The starting design is a 126-residue nanobody set against an IscA-like FeS cluster assembly protein from Oscillatoriales. Every structure and outcome described here is computed, and none comes from measurement.

Target sequence: MIHLTQSATNEVLRQQSRKNDSNLLFRLGVKSGGCCDWVYTFSLEPSATANDGVYQCGSIKIVIDSHSAPYLEGLTLDYSEDLMGGGFRFDNPNAAKTCSCGHSFVRKS

Starting nanobody: EVQLVESGGGLVQPGGSLRLSCAASGRTLSDLSMAWYRQAPGKGRELVAGIDDEGRIKYADSVKGRFTISRDNAKNTLYLQMNSLRPEDTAVYYCAASNLLGGGWPFKHPELFDYWGQGTLVTVSS

Predicted starting complex, target first:
């Protein structure tokens, strides 16, 4: 289960409004690479595919593909406006270590 | 589908200037985070400058004050103005784009950029 704080929810809503589509899905995922093994990805998309899990979190529909799902189970996504770097914060119970950038991690075994 | 084509590279003397262009097709640049990366021989790709979909700009420390990133949405083109060029600026320069959110976040992670140009060579030599 994915949890979004109010601040993260507000940021996703802001991004949807900026794109003039309040029905856009919020895709969360991971990709190999970066200074650690895995880097978080997030985007807005109009639709899900057959391999996606779709989750309702308040007013936000979240999509996570089947590959990314085990890396993100129990994640709390937060948001704070700070230096250039997006501002999203990841509290991930599946992470053994998080790099100093905060956007990449080493998975627990 | 986004296609990116760089131009403007060449041979220039130290202290000289060049302006790189990256023409985009398939999508409007204003919806994307865009960046210039460079790769010197024997090194990995490194960020030079990025501009996110909200217009926030980041420069590598090594180019601050000398390089300026900009984009012209009417021409769907990203630019890199390079002044006071040094021999260490010699590299293949790549234009890259990402549709990921978070503005400047992808700039530290070139693996998150889905679209890349083929590169343009800049050589700074006397």
């Amino acid at each position: 289960m994915i949890h979004l704080t109010q601040s993260a929810t507000n940021e996703v809503l802001r991004q949807q409004s900026r794109k003039n589509d309040s029905n856009l899905l919020f895709r969360l995922g991971v990709k190999s690479g970066g200074c650690c093994d895995w880097v978080y990805t997030f985007s807005l998309e109009p639709s899900a595919t057959a391999n996606d899990g779709v989750y309702q979190c308040g007013s936000i529909k979240i999509v996570i593909d089947s590959h990314s799902a085990p890396y993100l189970e129990g994640l709390t996504l937060d948001y704070s406006e700070d230096l250039m770097g997006g501002g999203f914060r990841f509290d991930n119970p599946n992470a053994a270590k998080t790099c100093s950038c905060g956007h990449s991690f080493v998975r627990k075994s | 589908e986004v296609q990116l084509v760089e131009s403007g590279g060449g041979l220039v003397q130290p202290g000289g200037s060049l302006r790189l262009s990256c023409a985009a097709s398939g999508r409007t640049l204003s919806d994307l985070s865009m960046a210039w990366y460079r790769q010197a021989p024997g090194k990995g790709r490194e960020l030079v400058a990025g501009i996110d979909d909200e217009g926030r700009i980041k420069y590598a420390d090594s180019v601050k004050g000398r390089f300026t990133i900009s984009r012209d949405n009417a021409k769907n083109t990203l630019y890199l103005q390079m002044n006071s060029l040094r021999p260490e600026d010699t590299a293949v320069y790549y234009c890259a784009a990402s549709n990921l959110l978070g503005g400047g976040w992808p700039f530290k992670h070139p693996e998150l950029f889905d679209y890349w140009g083929q590169g343009t060579l800049v050589t700074v030599s006397s």

Residues are numbered sequentially along each chain, not by an antibody scheme. The binder's CDR2 faces a target helix, where its D53 and E54 form salt bridges with R18 and R14, respectively. CDR3 lies across the target's strands and neighbouring loops, with binder residues L100, L101, W105, H109, E111 and L112 covering a surface that includes target K31, V39 to L44, and H103. Each trial mutates the binder and is compared with the reference, the best design so far.

In trial 1, L101T is predicted to weaken binding. Leucine rests against target Q15, F26 and F42 to L44, and its backbone hydrogen-bonds to that of F42. The variant cannot be placed reliably, but a shorter, more polar threonine probably fills this site poorly.

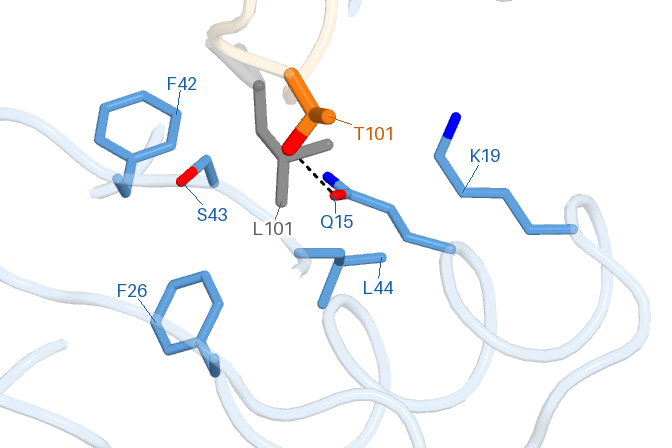
L101T near target Q15, F26 and F42, with the old side chain gray, the new one orange and target residues blue. These views use one predicted model apiece and draw its polar contacts as dashes; only those that persist from model to model count as bonds in the text.

Trial 2, G104H+E111H, is expected to reduce affinity sharply. Binder G104 only grazes target M84, whereas E111 lies against target G33 and hydrogen-bonds with K31 and G34. No dependable binding geometry emerges. Losing the glutamate's bonds or crowding the glycine site could each be responsible.

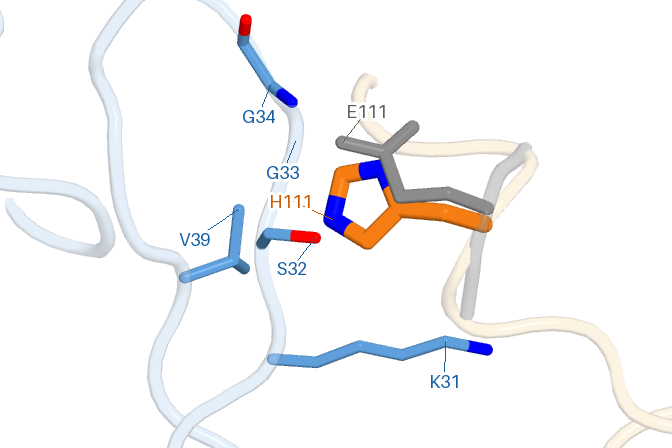
E111H overlaid on the earlier design's pose, beside target K31, G33 and G34.

With L112Q in trial 3, computed binding is about unchanged, and the reference stays. Leucine touches target K31 and V39; glutamine keeps V39 and hydrogen-bonds to H103 and the Y40 backbone. Meanwhile, binder L101 and W105 lose their hydrogen bonds to the target, so gains and losses may cancel.

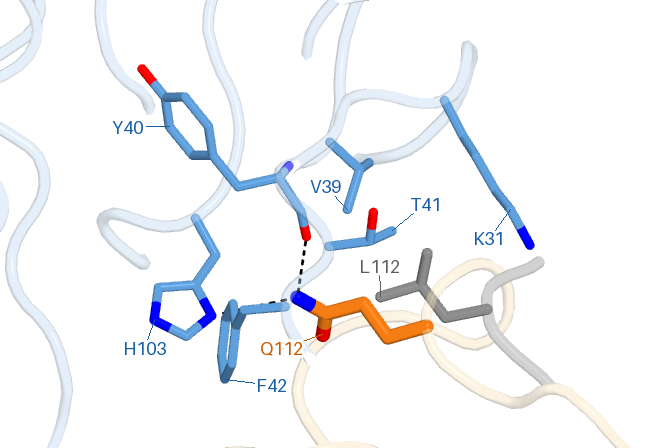
L112Q among target K31, V39, Y40 and H103.

Trial 4, H109R, is predicted to be severely damaging. Histidine sits against target V39, and the arginine variant has no reliable placement. A long, charged side chain may be hard to accommodate beside this nonpolar residue.

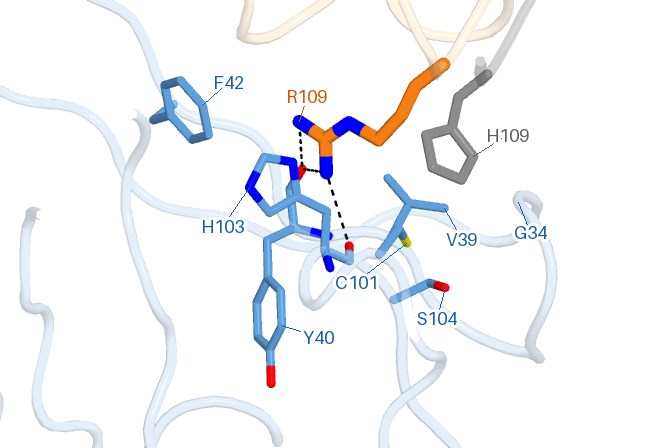
H109R near target V39, C101 and H103.

In trial 5, L100Y is expected to enhance affinity, and the variant becomes the reference. Both side chains lie on target T41, where a flat ring may cover the strand better. Elsewhere, binder E111 gains contact with target V39, while L101 leaves target F26 and W105 loses its hydrogen bond, so the contacts offer only a partial explanation.

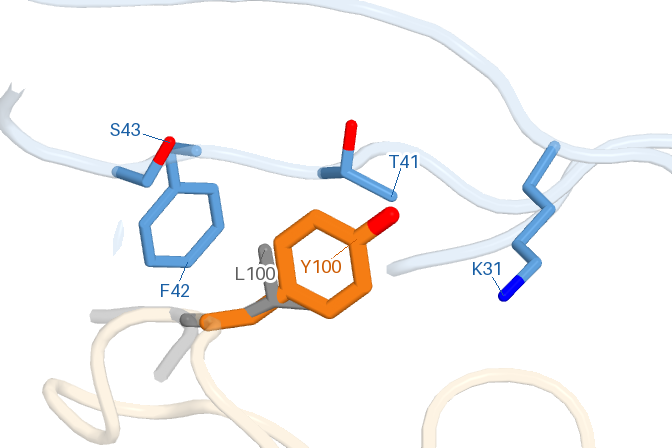
L100Y beside target K31, T41 and S43.

Trial 6, S98T+G104Y, is predicted to strengthen binding, and both mutations are carried forward. Position 98 has no persistent target contact in either form. Tyrosine at 104 settles against target M84, where glycine offered almost no surface. Aromatic rings pair well with methionine, although this trial cannot separate the two mutations.

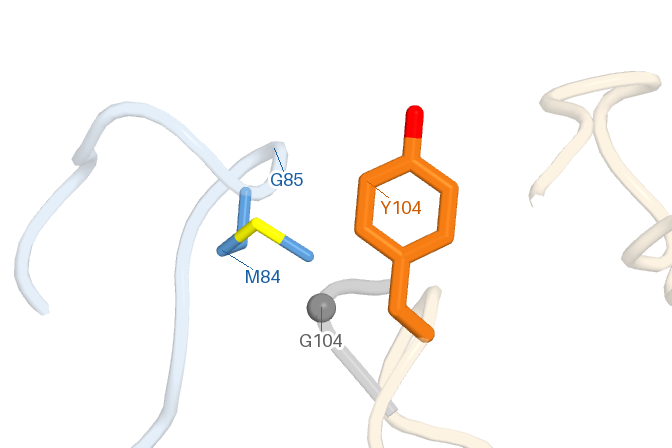
G104Y near target M84 and G85, with the old binder overlaid on the new pose.

For D53T+G102R in trial 7, computed binding goes down steeply. In the reference, binder D53 forms salt bridges with target R18 and K19, and G102 just brushes target F42. The variant's position is uncertain. Removing an acid and adding a base near a positively charged helix is a plausible cause, as is crowding at the glycine.

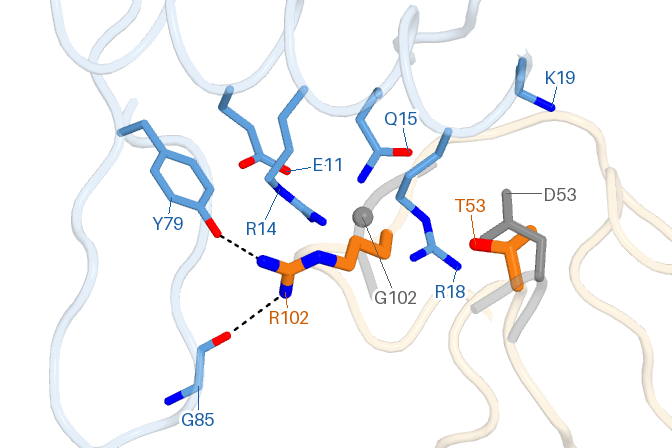
D53T+G102R near target R14, Q15, R18 and K19.

Trial 8, P106I, is predicted to be advantageous and enters the reference. Neither residue makes steady contact with the target, and binder L101 merely trades target L44 for Q15. The contacts do not explain the gain; replacing a rigid proline may let CDR3 settle differently.

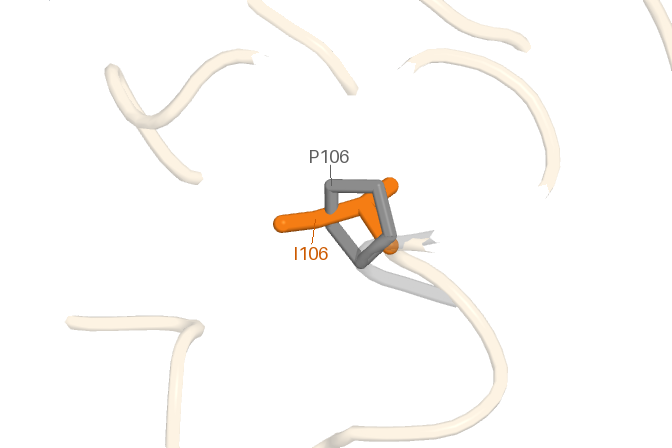
P106I, with no target residue close enough to be drawn.

In trial 9, E54W+Y104R is predicted to weaken binding greatly. Tryptophan lies along the helix and keeps the hydrogen bond to target Q15, but gives up the salt bridges to R14 and R18. Binder D53 also loses its bridge to target K19. Arginine at 104 hydrogen-bonds to the backbone of target L83 and M84, apparently too little to repay the lost charge pairing.

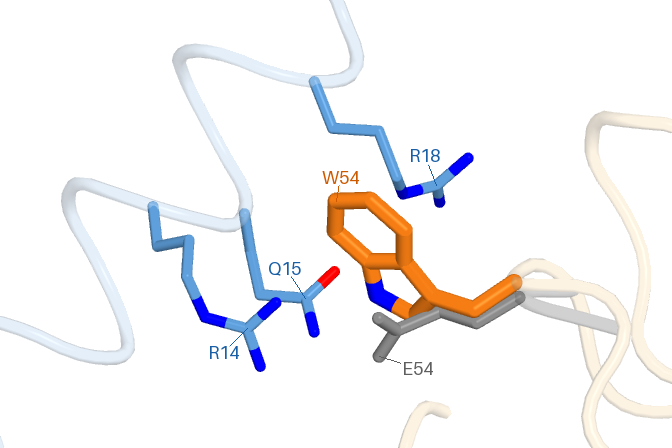
E54W against target R14, Q15 and R18.

Trial 10, Y100T+L112Y, is expected to reduce affinity substantially. Threonine scarcely reaches target T41, on which tyrosine rested. The new tyrosine at 112 keeps target V39 and exchanges K31 for Y40, while binder H109 shifts from target V39 to C101. Lost coverage at 100 and added bulk at 112 may both contribute.

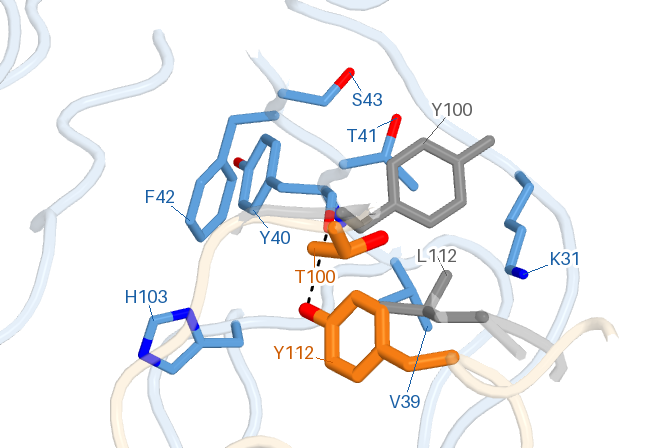
Y100T+L112Y over target K31, V39, Y40 and T41.

With Y100L in trial 11, computed binding goes down. Leucine still touches target T41, so no lost contact accounts for the difference. The result agrees with trial 5 and suggests that the preference for tyrosine survives the intervening changes to the loop.

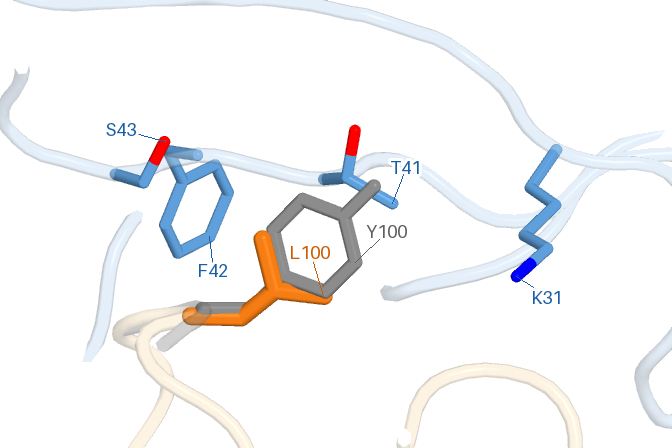
Y100L beside target K31, T41 and F42.

Trial 12, Y104L+D114E, is predicted to be tolerated, with about equal binding, and is not carried forward. Leucine rests on target M84, which tyrosine only skims in this reference. Position 114 loses its salt bridge to target K31, and binder D53 its bridge to K19, while Y100 gains contact with K31. Improved packing may offset the lost ionic pairs.

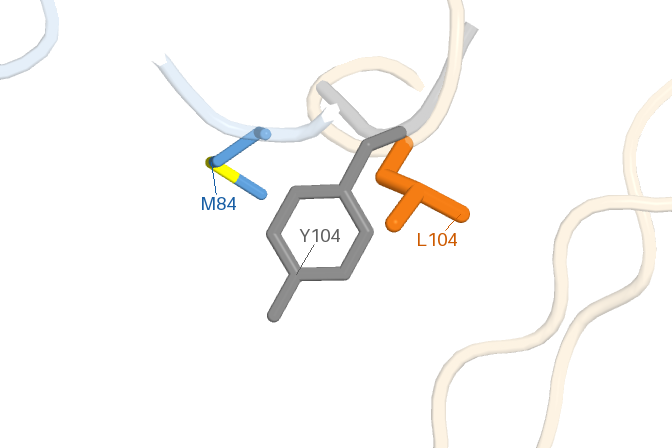
Y104L next to target M84.

In trial 13, D53A+L112M is predicted to be damaging. Alanine cannot keep the aspartate's salt bridges to target R18 and K19, and binder E54 loses its own bridge to R18. Methionine holds target V39 and swaps K31 for T41. The missing charge seems the likelier cause, though neither mutation is tested alone.

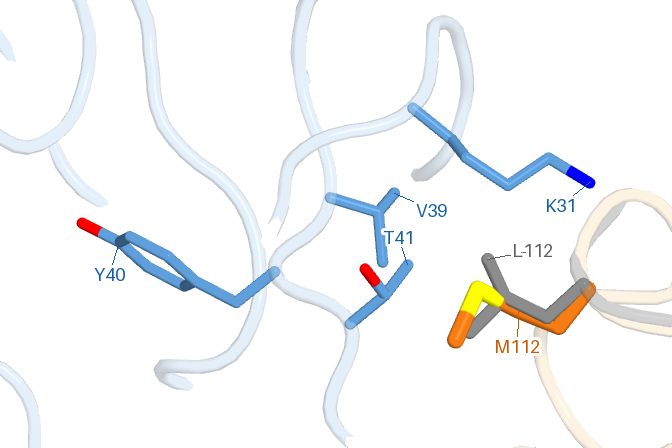
L112M among target K31, V39 and T41.

For W105V+H109Y in trial 14, computed binding goes up, making this the reference. Valine keeps the tryptophan's contact with target H103 but releases C101. Where histidine touched only target V39, tyrosine also reaches G34, C101, H103 and S104, and hydrogen-bonds to S104. The smaller residue may make room for the larger, so the credit belongs to the pair.

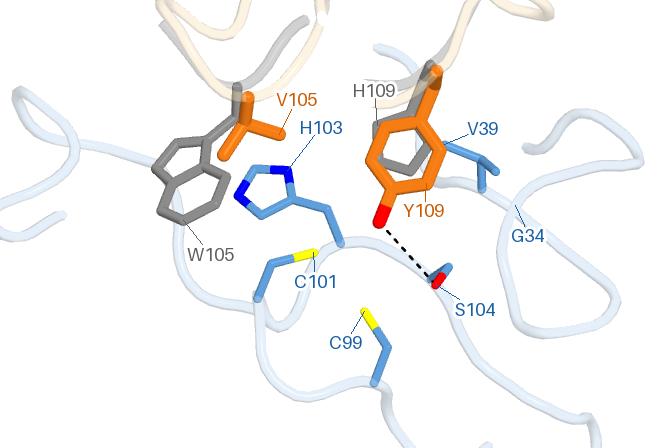
W105V+H109Y near target G34, V39, C101, H103 and S104.

Trial 15, Y100H, is expected to reduce affinity. Tyrosine now spans target K31 and T41, whereas histidine reaches only T41, and binder Y104 loses touch with target G85. The smaller, more polar ring probably covers these strands less well.

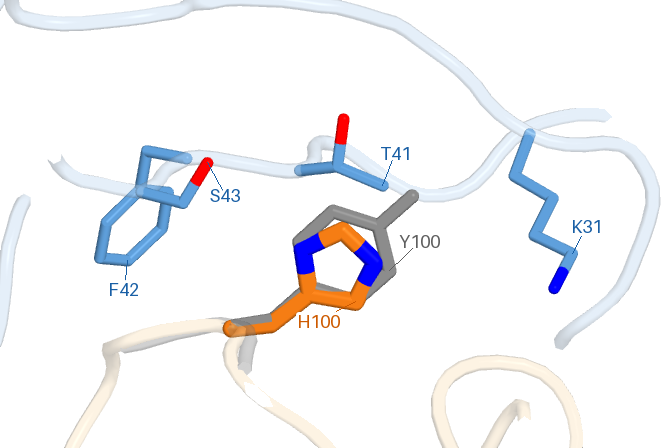
Y100H beside target K31 and T41.

In trial 16, Y100W is predicted to weaken binding. Tryptophan keeps target T41 and spreads onto R27, F42 and S43, but leaves K31, and binder Y104 again parts from target G85. Touching more residues does not ensure a better fit: the larger ring may displace the loop.

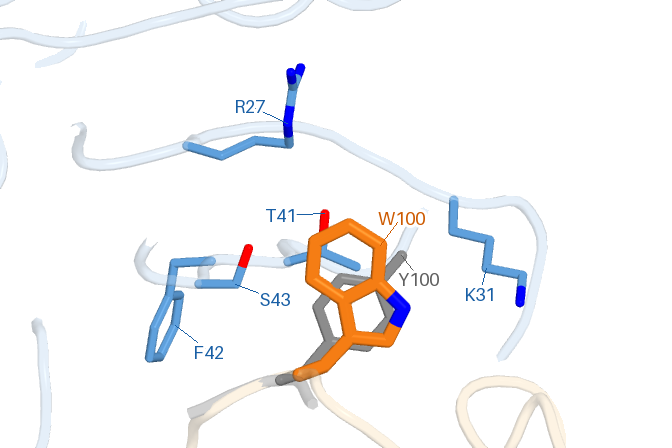
Y100W among target R27, K31, T41 and S43.

With Y109N in trial 17, computed binding goes down. Asparagine makes only glancing contact with target G34, C35 and V39, giving up the tyrosine's broad packing and its hydrogen bond to S104. This supports a contribution from Y109 itself, while leaving that of V105 unresolved.

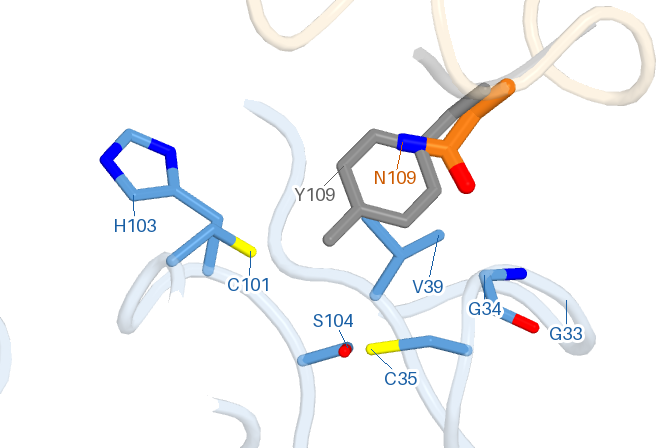
Y109N near target G34, V39, H103 and S104.

The best design of the series is that of trial 14, which carries S98T+L100Y+G104Y+W105V+P106I+H109Y. It is predicted to bind far better than the start, and its interface is modelled with confidence.

Final nanobody: EVQLVESGGGLVQPGGSLRLSCAASGRTLSDLSMAWYRQAPGKGRELVAGIDDEGRIKYADSVKGRFTISRDNAKNTLYLQMNSLRPEDTAVYYCAATNYLGGYVIFKYPELFDYWGQGTLVTVSS

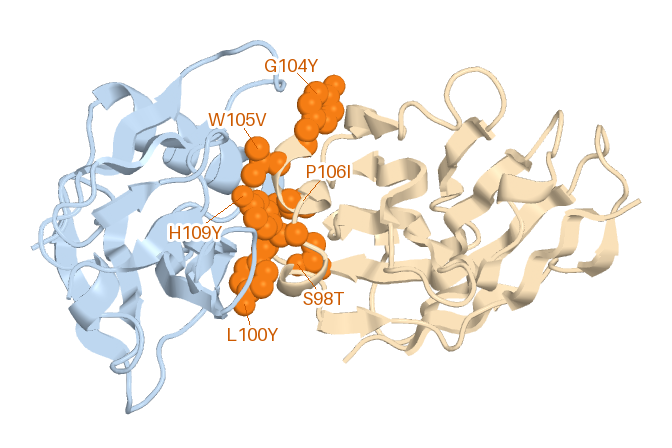
The final complex, with the target pale blue, the binder pale orange and side chains that differ from the start as orange spheres.

The predictions favor a binder that offers this target acidic side chains at its helix and well-sized nonpolar or aromatic ones across its strands and loops. In CDR2, that means D53 and E54 facing target R14, R18 and K19. In CDR3, it means tyrosine at 100 over target K31 and T41, leucine at 101 beside F42, and tyrosine at 109 between V39 and the C101 to S104 segment, accompanied by valine at 105. Binder E111 adds hydrogen bonds at target K31 and G34, though its contribution is never isolated.

There appears to be more freedom at binder 104, where tyrosine or leucine can meet target M84, and at 112, which accepts glutamine. Away from direct contact, isoleucine is preferred to proline at 106. The predictions argue against shortening L101 to threonine, placing arginine or asparagine at 109, or replacing Y100 with leucine, histidine or tryptophan. They also disfavor every combination tried that removes an acid at 53, 54 or 111.